Engineer: The target is a lipoprotein from Hyphomicrobiales.
Target sequence: MTLAKGPLFLLVLTALALTSCQSDDKPPQPRFTSDASGSQVGKASQREGQYFIEFRSRYALTYGHTYAVFGRLNKAGGMINPQVAGLAPASADAAPYVLGHFIPVPATTGATDGDLEEAYRSASWRILLTEAEYNKTVAFIRQLQAKSKLWQATVDNCNNFVGEIAGSMGYKTPSIWLRPQEFITKLREMNT
Starting minibinder: SKKEKLKKLFKKAKKIHNKEMKRLDEKEEEKGEPLKEEDIVEVYEEFFKEREKVREEILKVLKN

Backbone model:
Amino acid sequence: MTLAKGPLFLLVLTALALTSCQSDDKPPQPRFTSDASGSQVGKASQREGQYFIEFRSRYALTYGHTYAVFGRLNKAGGMINPQVAGLAPASADAAPYVLGHFIPVPATTGATDGDLEEAYRSASWRILLTEAEYNKTVAFIRQLQAKSKLWQATVDNCNNFVGEIAGSMGYKTPSIWLRPQEFITKLREMNT
Amino acid sequence: SKKEKLKKLFKKAKKIHNKEMKRLDEKEEEKGEPLKEEDIVEVYEEFFKEREKVREEILKVLKN
Repeated sequence: MTLAKGPLFLLVLTALALTSCQSDDKPPQPRFTSDASGSQVGKASQREGQYFIEFRSRYALTYGHTYAVFGRLNKAGGMINPQVAGLAPASADAAPYVLGHFIPVPATTGATDGDLEEAYRSASWRILLTEAEYNKTVAFIRQLQAKSKLWQATVDNCNNFVGEIAGSMGYKTPSIWLRPQEFITKLREMNT
Repeated sequence: SKKEKLKKLFKKAKKIHNKEMKRLDEKEEEKGEPLKEEDIVEVYEEFFKEREKVREEILKVLKN
């Protein structure tokens, strides 16, 4: 992934730093939403320590972000120290994000600002897992994180990253061209 | 300078990106429903030549 373009990435990083313009990224109201709480929370959520993965989208910049939240639940269905995996530009600045629509940019594979903030959530699908299913999924996530070095809006984006996780679990996955909110909405609809 | 060339090219890139995103938003509003893949690809193709021209200019500056 970093083949043949090392000096290019160094120059890109320098250029992005020089043109860095922070935008006010306050979340807008949802344009179109699915039921954000489509998970089966009833009896399963009453078991403290229940394992889960939640595919989620949030408002971000001009397009949005898709990612996975995973961990364990308390009896009320609240997350206990959740972990986040998702593919995004390594820099939170608007310039690297815009540039990533033109050329590949360095990626981060963990949590980004807003991932766990309810006001930013635009769609989600929570799936309750056995311990064995959870361990298998987390192992896949870690392998995917380790190999994912670059972000690019049309070929190696946040939707593709989540789609690979969902696919590893046996789910049908929608087109990575979809906007993040619709990607998560369709992901849930295709598998429920 | 290379720095000044890149600043100008990033401003061009940002304008193209913002126009494309606005076009997506307008298309969703016109349809009254979330865009399908074909709608998004159509908008992407409307801006493809303009985007490719700026992309090539950015790469040229970065290689020199």

Analyst: All structures and binding outcomes here come from computation, and none is measured.

Engineer: Does the K3Q, D25Q variant outperform the starting design?

Analyst: No, it is predicted to underperform badly. Binder K3 rests against target L18, and D25 forms a salt bridge with target R179. Glutamine removes both charges and no reliable pose emerges, but either mutation could be responsible.

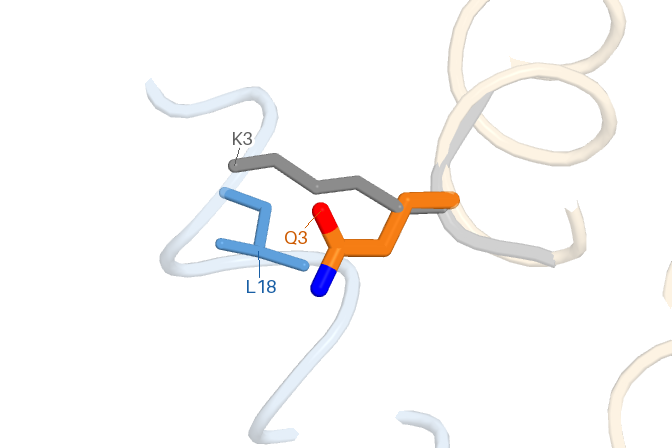
K3Q near target L18, overlaid on the earlier pose, with the old side chain gray, the new one orange and target residues blue. Only one of the repeated predictions is pictured each time, with dashes for its possible hydrogen bonds; the text follows the consensus of the predictions, so the two can differ.

Engineer: What is your verdict on A13K?

Analyst: Unfavourable; predicted binding drops sharply. Binder A13 sits against target F102, and with lysine the binder finds no dependable placement. A long, charged side chain probably fits poorly so close to that ring.

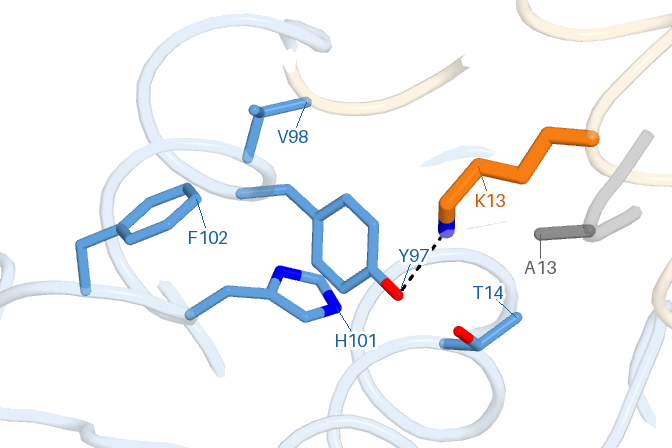
A13K with target Y97, V98, H101 and F102.

Engineer: Should I prioritize E37R with R55D?

Analyst: No, modelled binding falls steeply. On the binder's second helix, E37 hydrogen-bonds to target S175 and touches W177, while R55 lies against target F102 and hydrogen-bonds to its backbone. Both charges reverse together, so I can't tell which unsettles the pose.

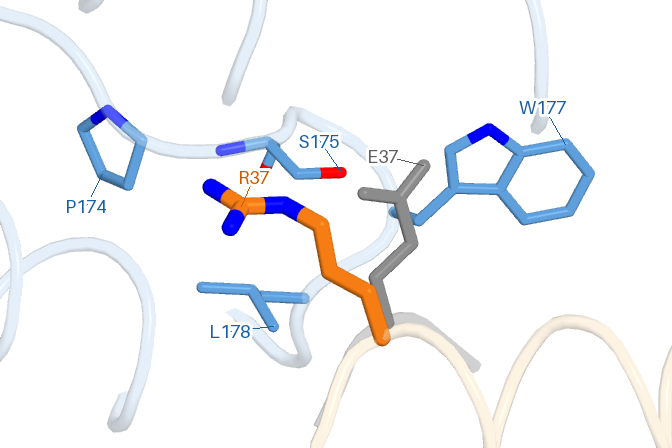
E37R overlaid on the earlier pose, near target S175 and W177.

Engineer: Would D25W mature affinity?

Analyst: No, it greatly erodes predicted affinity and leaves the pose uncertain. Tryptophan gives up the salt bridge to target R179 and adds a bulky ring, and either effect might be the cause.

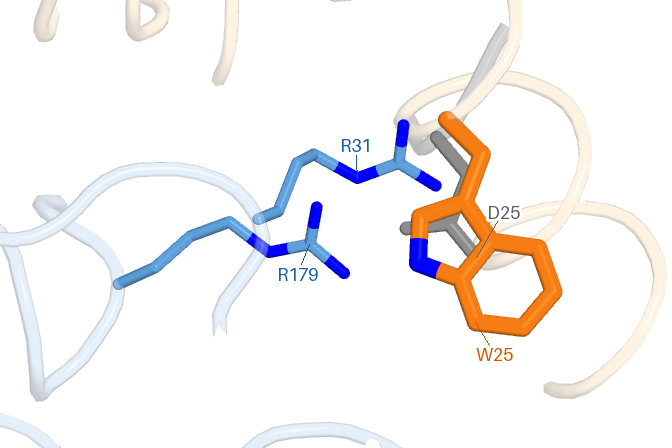
D25W overlaid on the earlier pose, near target R31 and R179.

Engineer: Does E37W bind more tightly or more loosely than the running best?

Analyst: Much more loosely, by prediction. The glutamate's contacts with target S175 and W177 give way to no clear binding arrangement. This spot may not accommodate a large ring, even beside a target tryptophan.

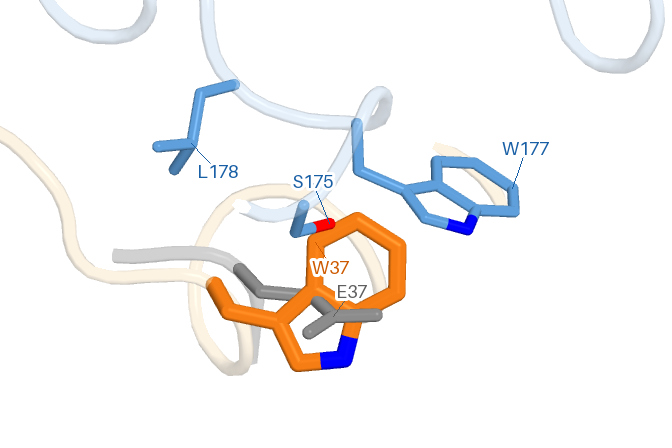
E37W overlaid on the earlier pose, near target S175, W177 and L178.

Engineer: Does R51L outperform the running best?

Analyst: No, it is predicted to do far worse, with no settled pose. Binder R51 leans on target F102. Leucine would seem to suit an aromatic neighbour, so arginine's reach or polar tip may matter.

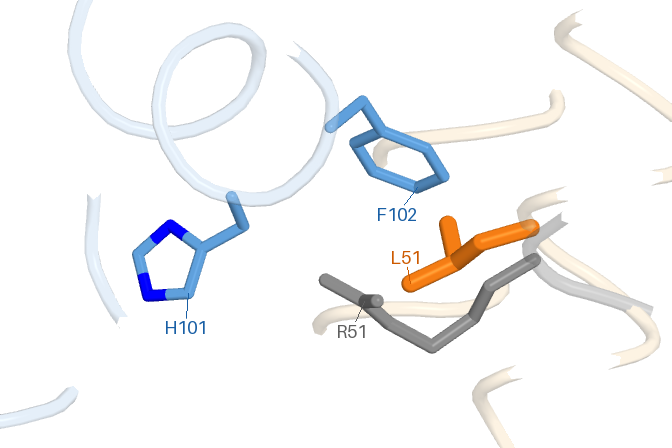
R51L overlaid on the earlier pose, near target H101 and F102.

Engineer: What verdict does P34S with R55A get?

Analyst: Unfavourable; computed binding goes far down, and the placement is unreliable. P34, in the binder's loop, touches target F32 and E182. Serine may loosen that loop, while alanine cannot make R55's hydrogen bond to target F102. Their effects can't be separated.

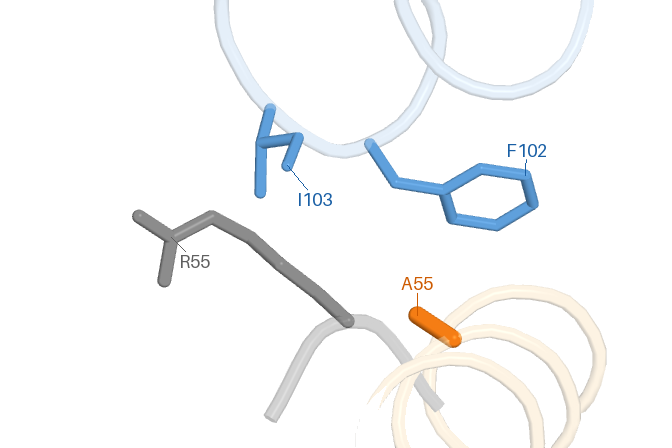
R55A with target F102 and I103.

Engineer: Should I prioritize K3Q with R55Q?

Analyst: No, expected binding falls a long way, without a trustworthy pose. Both side chains shorten and lose their charge, possibly weakening contacts with target L18 and F102. K3Q again has a partner, so its own cost is unknown.

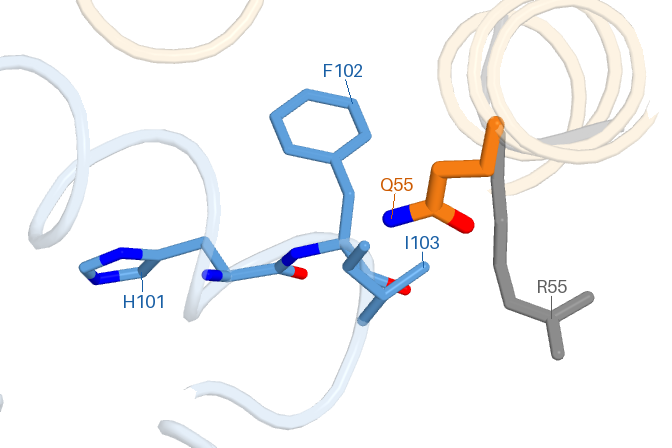
R55Q overlaid on the earlier pose, near target H101, F102 and I103.

Engineer: Is E28S with R51M affinity-maturing?

Analyst: No, predicted affinity erodes severely and the pose is unresolved. Binder E28 forms salt bridges with target R31 and R179 and touches F32; serine is too short and uncharged to replace it. Methionine, like leucine, lacks R51's polar tip, so both could contribute.

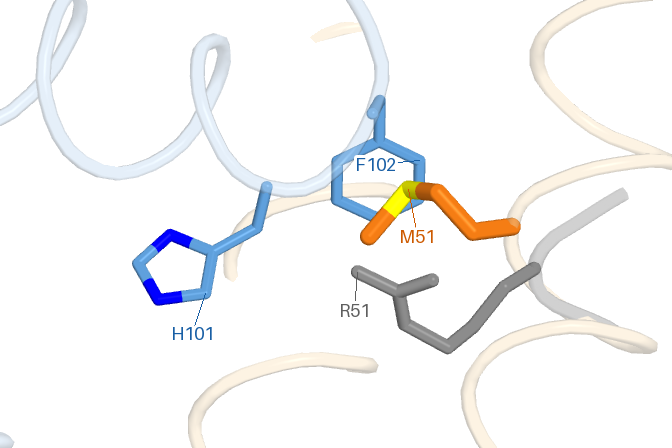
R51M overlaid on the earlier pose, near target H101 and F102.

Engineer: Is E28D with R55Y tighter or looser?

Analyst: Far looser in the prediction, with no convincing placement. Aspartate keeps the charge but may fall short of the target's arginines. Tyrosine replaces a flexible arginine with a rigid ring beside target F102. Neither is tested alone.

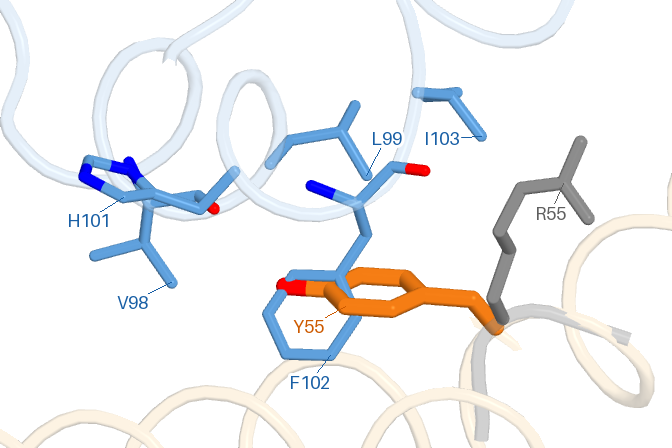
R55Y overlaid on the earlier pose, near target V98, L99, H101, F102 and I103.

Engineer: Does K14L with H17F outperform the running best?

Analyst: Yes, it is predicted to outperform, and it becomes the running best. Both sit on the binder's first helix. K14 only grazes target V98, whereas leucine settles against it. F17 gives up histidine's hydrogen bond to target T62 but keeps contact with Y97, V98 and H101. Binder I58 gains target I103, while M21 loses target T62 and Y63, and binder L62 loses target L8. Nonpolar side chains plausibly suit this patch, though the credit belongs to the pair.

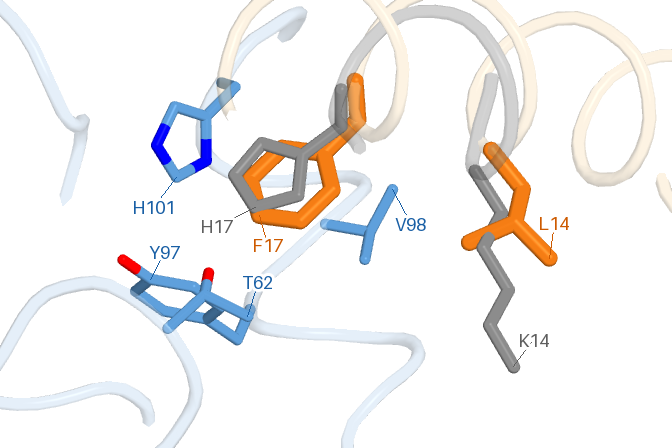
H17F and K14L with target T62, Y97, V98 and H101.

Engineer: What is your verdict on D25A?

Analyst: Neutral; predicted binding is about flat, so the running best keeps D25. Alanine hardly reaches target R179, and binder M21 regains target Y63. The salt bridge looks dispensable here. That suggests bulk was the trouble with D25W, although the starting design may have depended more on the bridge.

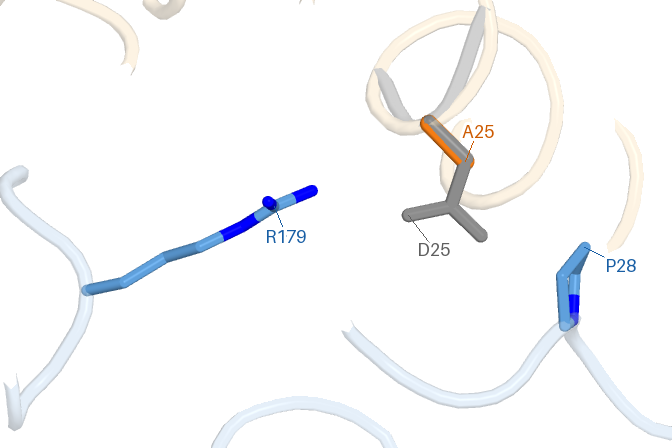
D25A near target P28 and R179, with the old binder overlaid on the new pose.

Engineer: Should I prioritize F10Y?

Analyst: Yes, modelled binding rises, and Y10 carries forward. Tyrosine covers the same target A95, V98 and L99 as phenylalanine, and binder M21 picks up target Y63. No hydrogen bond appears for the added hydroxyl, so the contacts don't fully explain the gain.

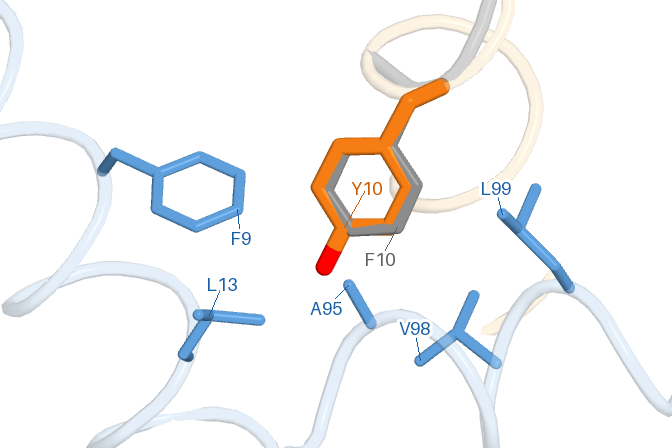
F10Y near target A95, V98 and L99, with the old binder overlaid on the new pose.

Engineer: Would F17D with E37F mature affinity?

Analyst: No, computed affinity erodes drastically and no firm pose remains. Aspartate puts a charge where binder F17 meets target T62, Y97, V98 and H101, which is probably costly. Phenylalanine also replaces E37 beside target S175 and W177, echoing E37W, so both are suspects.

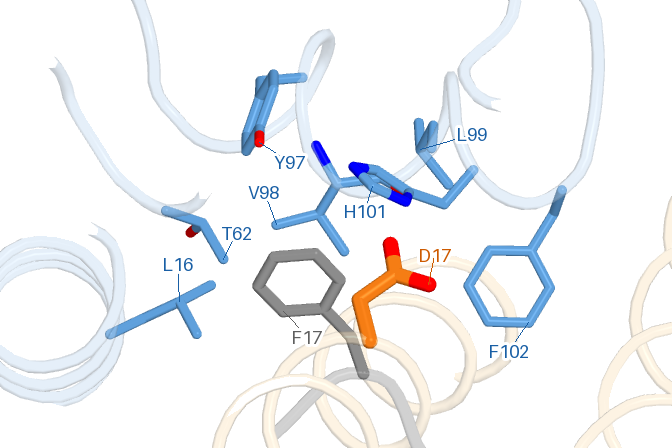
F17D overlaid on the earlier pose, near target T62, Y97, V98 and H101.

Engineer: Does V41E with E52D bind more tightly or more loosely?

Analyst: More tightly, as predicted, and both mutations join the running best. Binder position 41 touches target W177 as either valine or glutamate, while position 52 has no consistent target contact either way. Binder R55 recovers its hydrogen bond to the target F102 backbone, and E37 loses its S175 hydrogen bond and W177 contact. These shifts don't clearly explain the gain or assign it to one mutation.

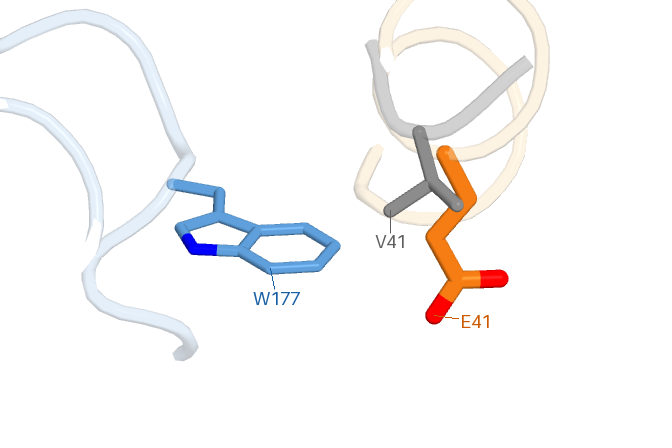
V41E with target W177.

Engineer: Does L14P with Y44K outperform the running best?

Analyst: No, it is predicted to underperform, and the pose changes. Binder P14 touches target T62, Y97 and H101 as well as V98, but proline tends to disrupt helices. K44 keeps target W177 and loses tyrosine's contact with T154. Either mutation could drive the decline.

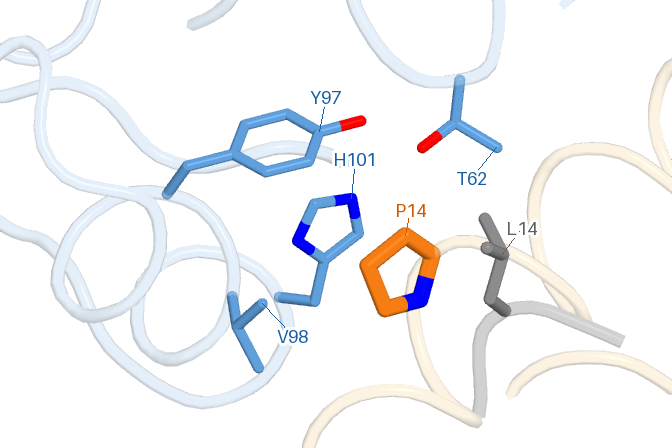
L14P near target T62, Y97, V98 and H101, with the old binder overlaid on the new pose.

Engineer: Which design is best overall?

Analyst: The one carrying F10Y, K14L, H17F, V41E and E52D. Its predicted binding is far better than the starting design's, with a confidently modelled interface.
Final sequence: SKKEKLKKLYKKALKIFNKEMKRLDEKEEEKGEPLKEEDIEEVYEEFFKERDKVREEILKVLKN

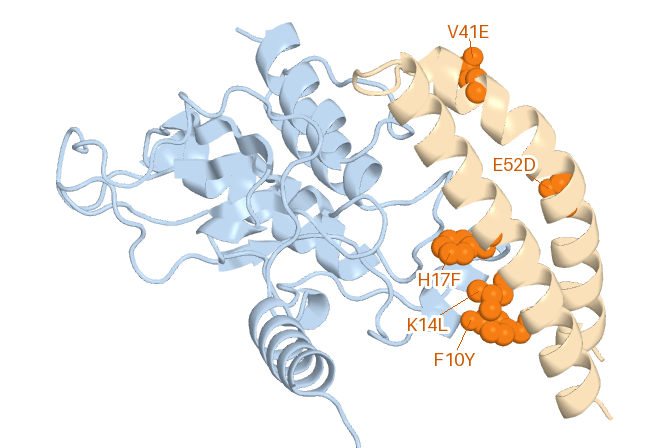
The final complex, with the target pale blue, the binder pale orange and side chains that differ from the start as orange spheres.

Engineer: What does this target want from a binder?

Analyst: The predictions favor aromatic and nonpolar side chains against the target's A95 to F102 stretch: binder Y10, L14 and F17, with a small A13. Binder I16, F47 and V54 surround target F102, and I58 and L59 cover I103. They also favor keeping arginine at 51, which touches target H101 and F102 and hydrogen-bonds to T154 in the final design. R55 reaches the F102 backbone, though it is never changed alone.

Target W177 is covered by binder I40, E41, Y44 and F48. Binder E28 supplies an acid for target R31 and R179, with P34 against F32, while D25 appears optional in the improved background.

The single mutations argue against lysine at 13, tryptophan at 25 or 37, and leucine at 51. Paired mutations give less certain warnings against proline at 14, aspartate at 17, lysine at 44, and replacing E28 or R55.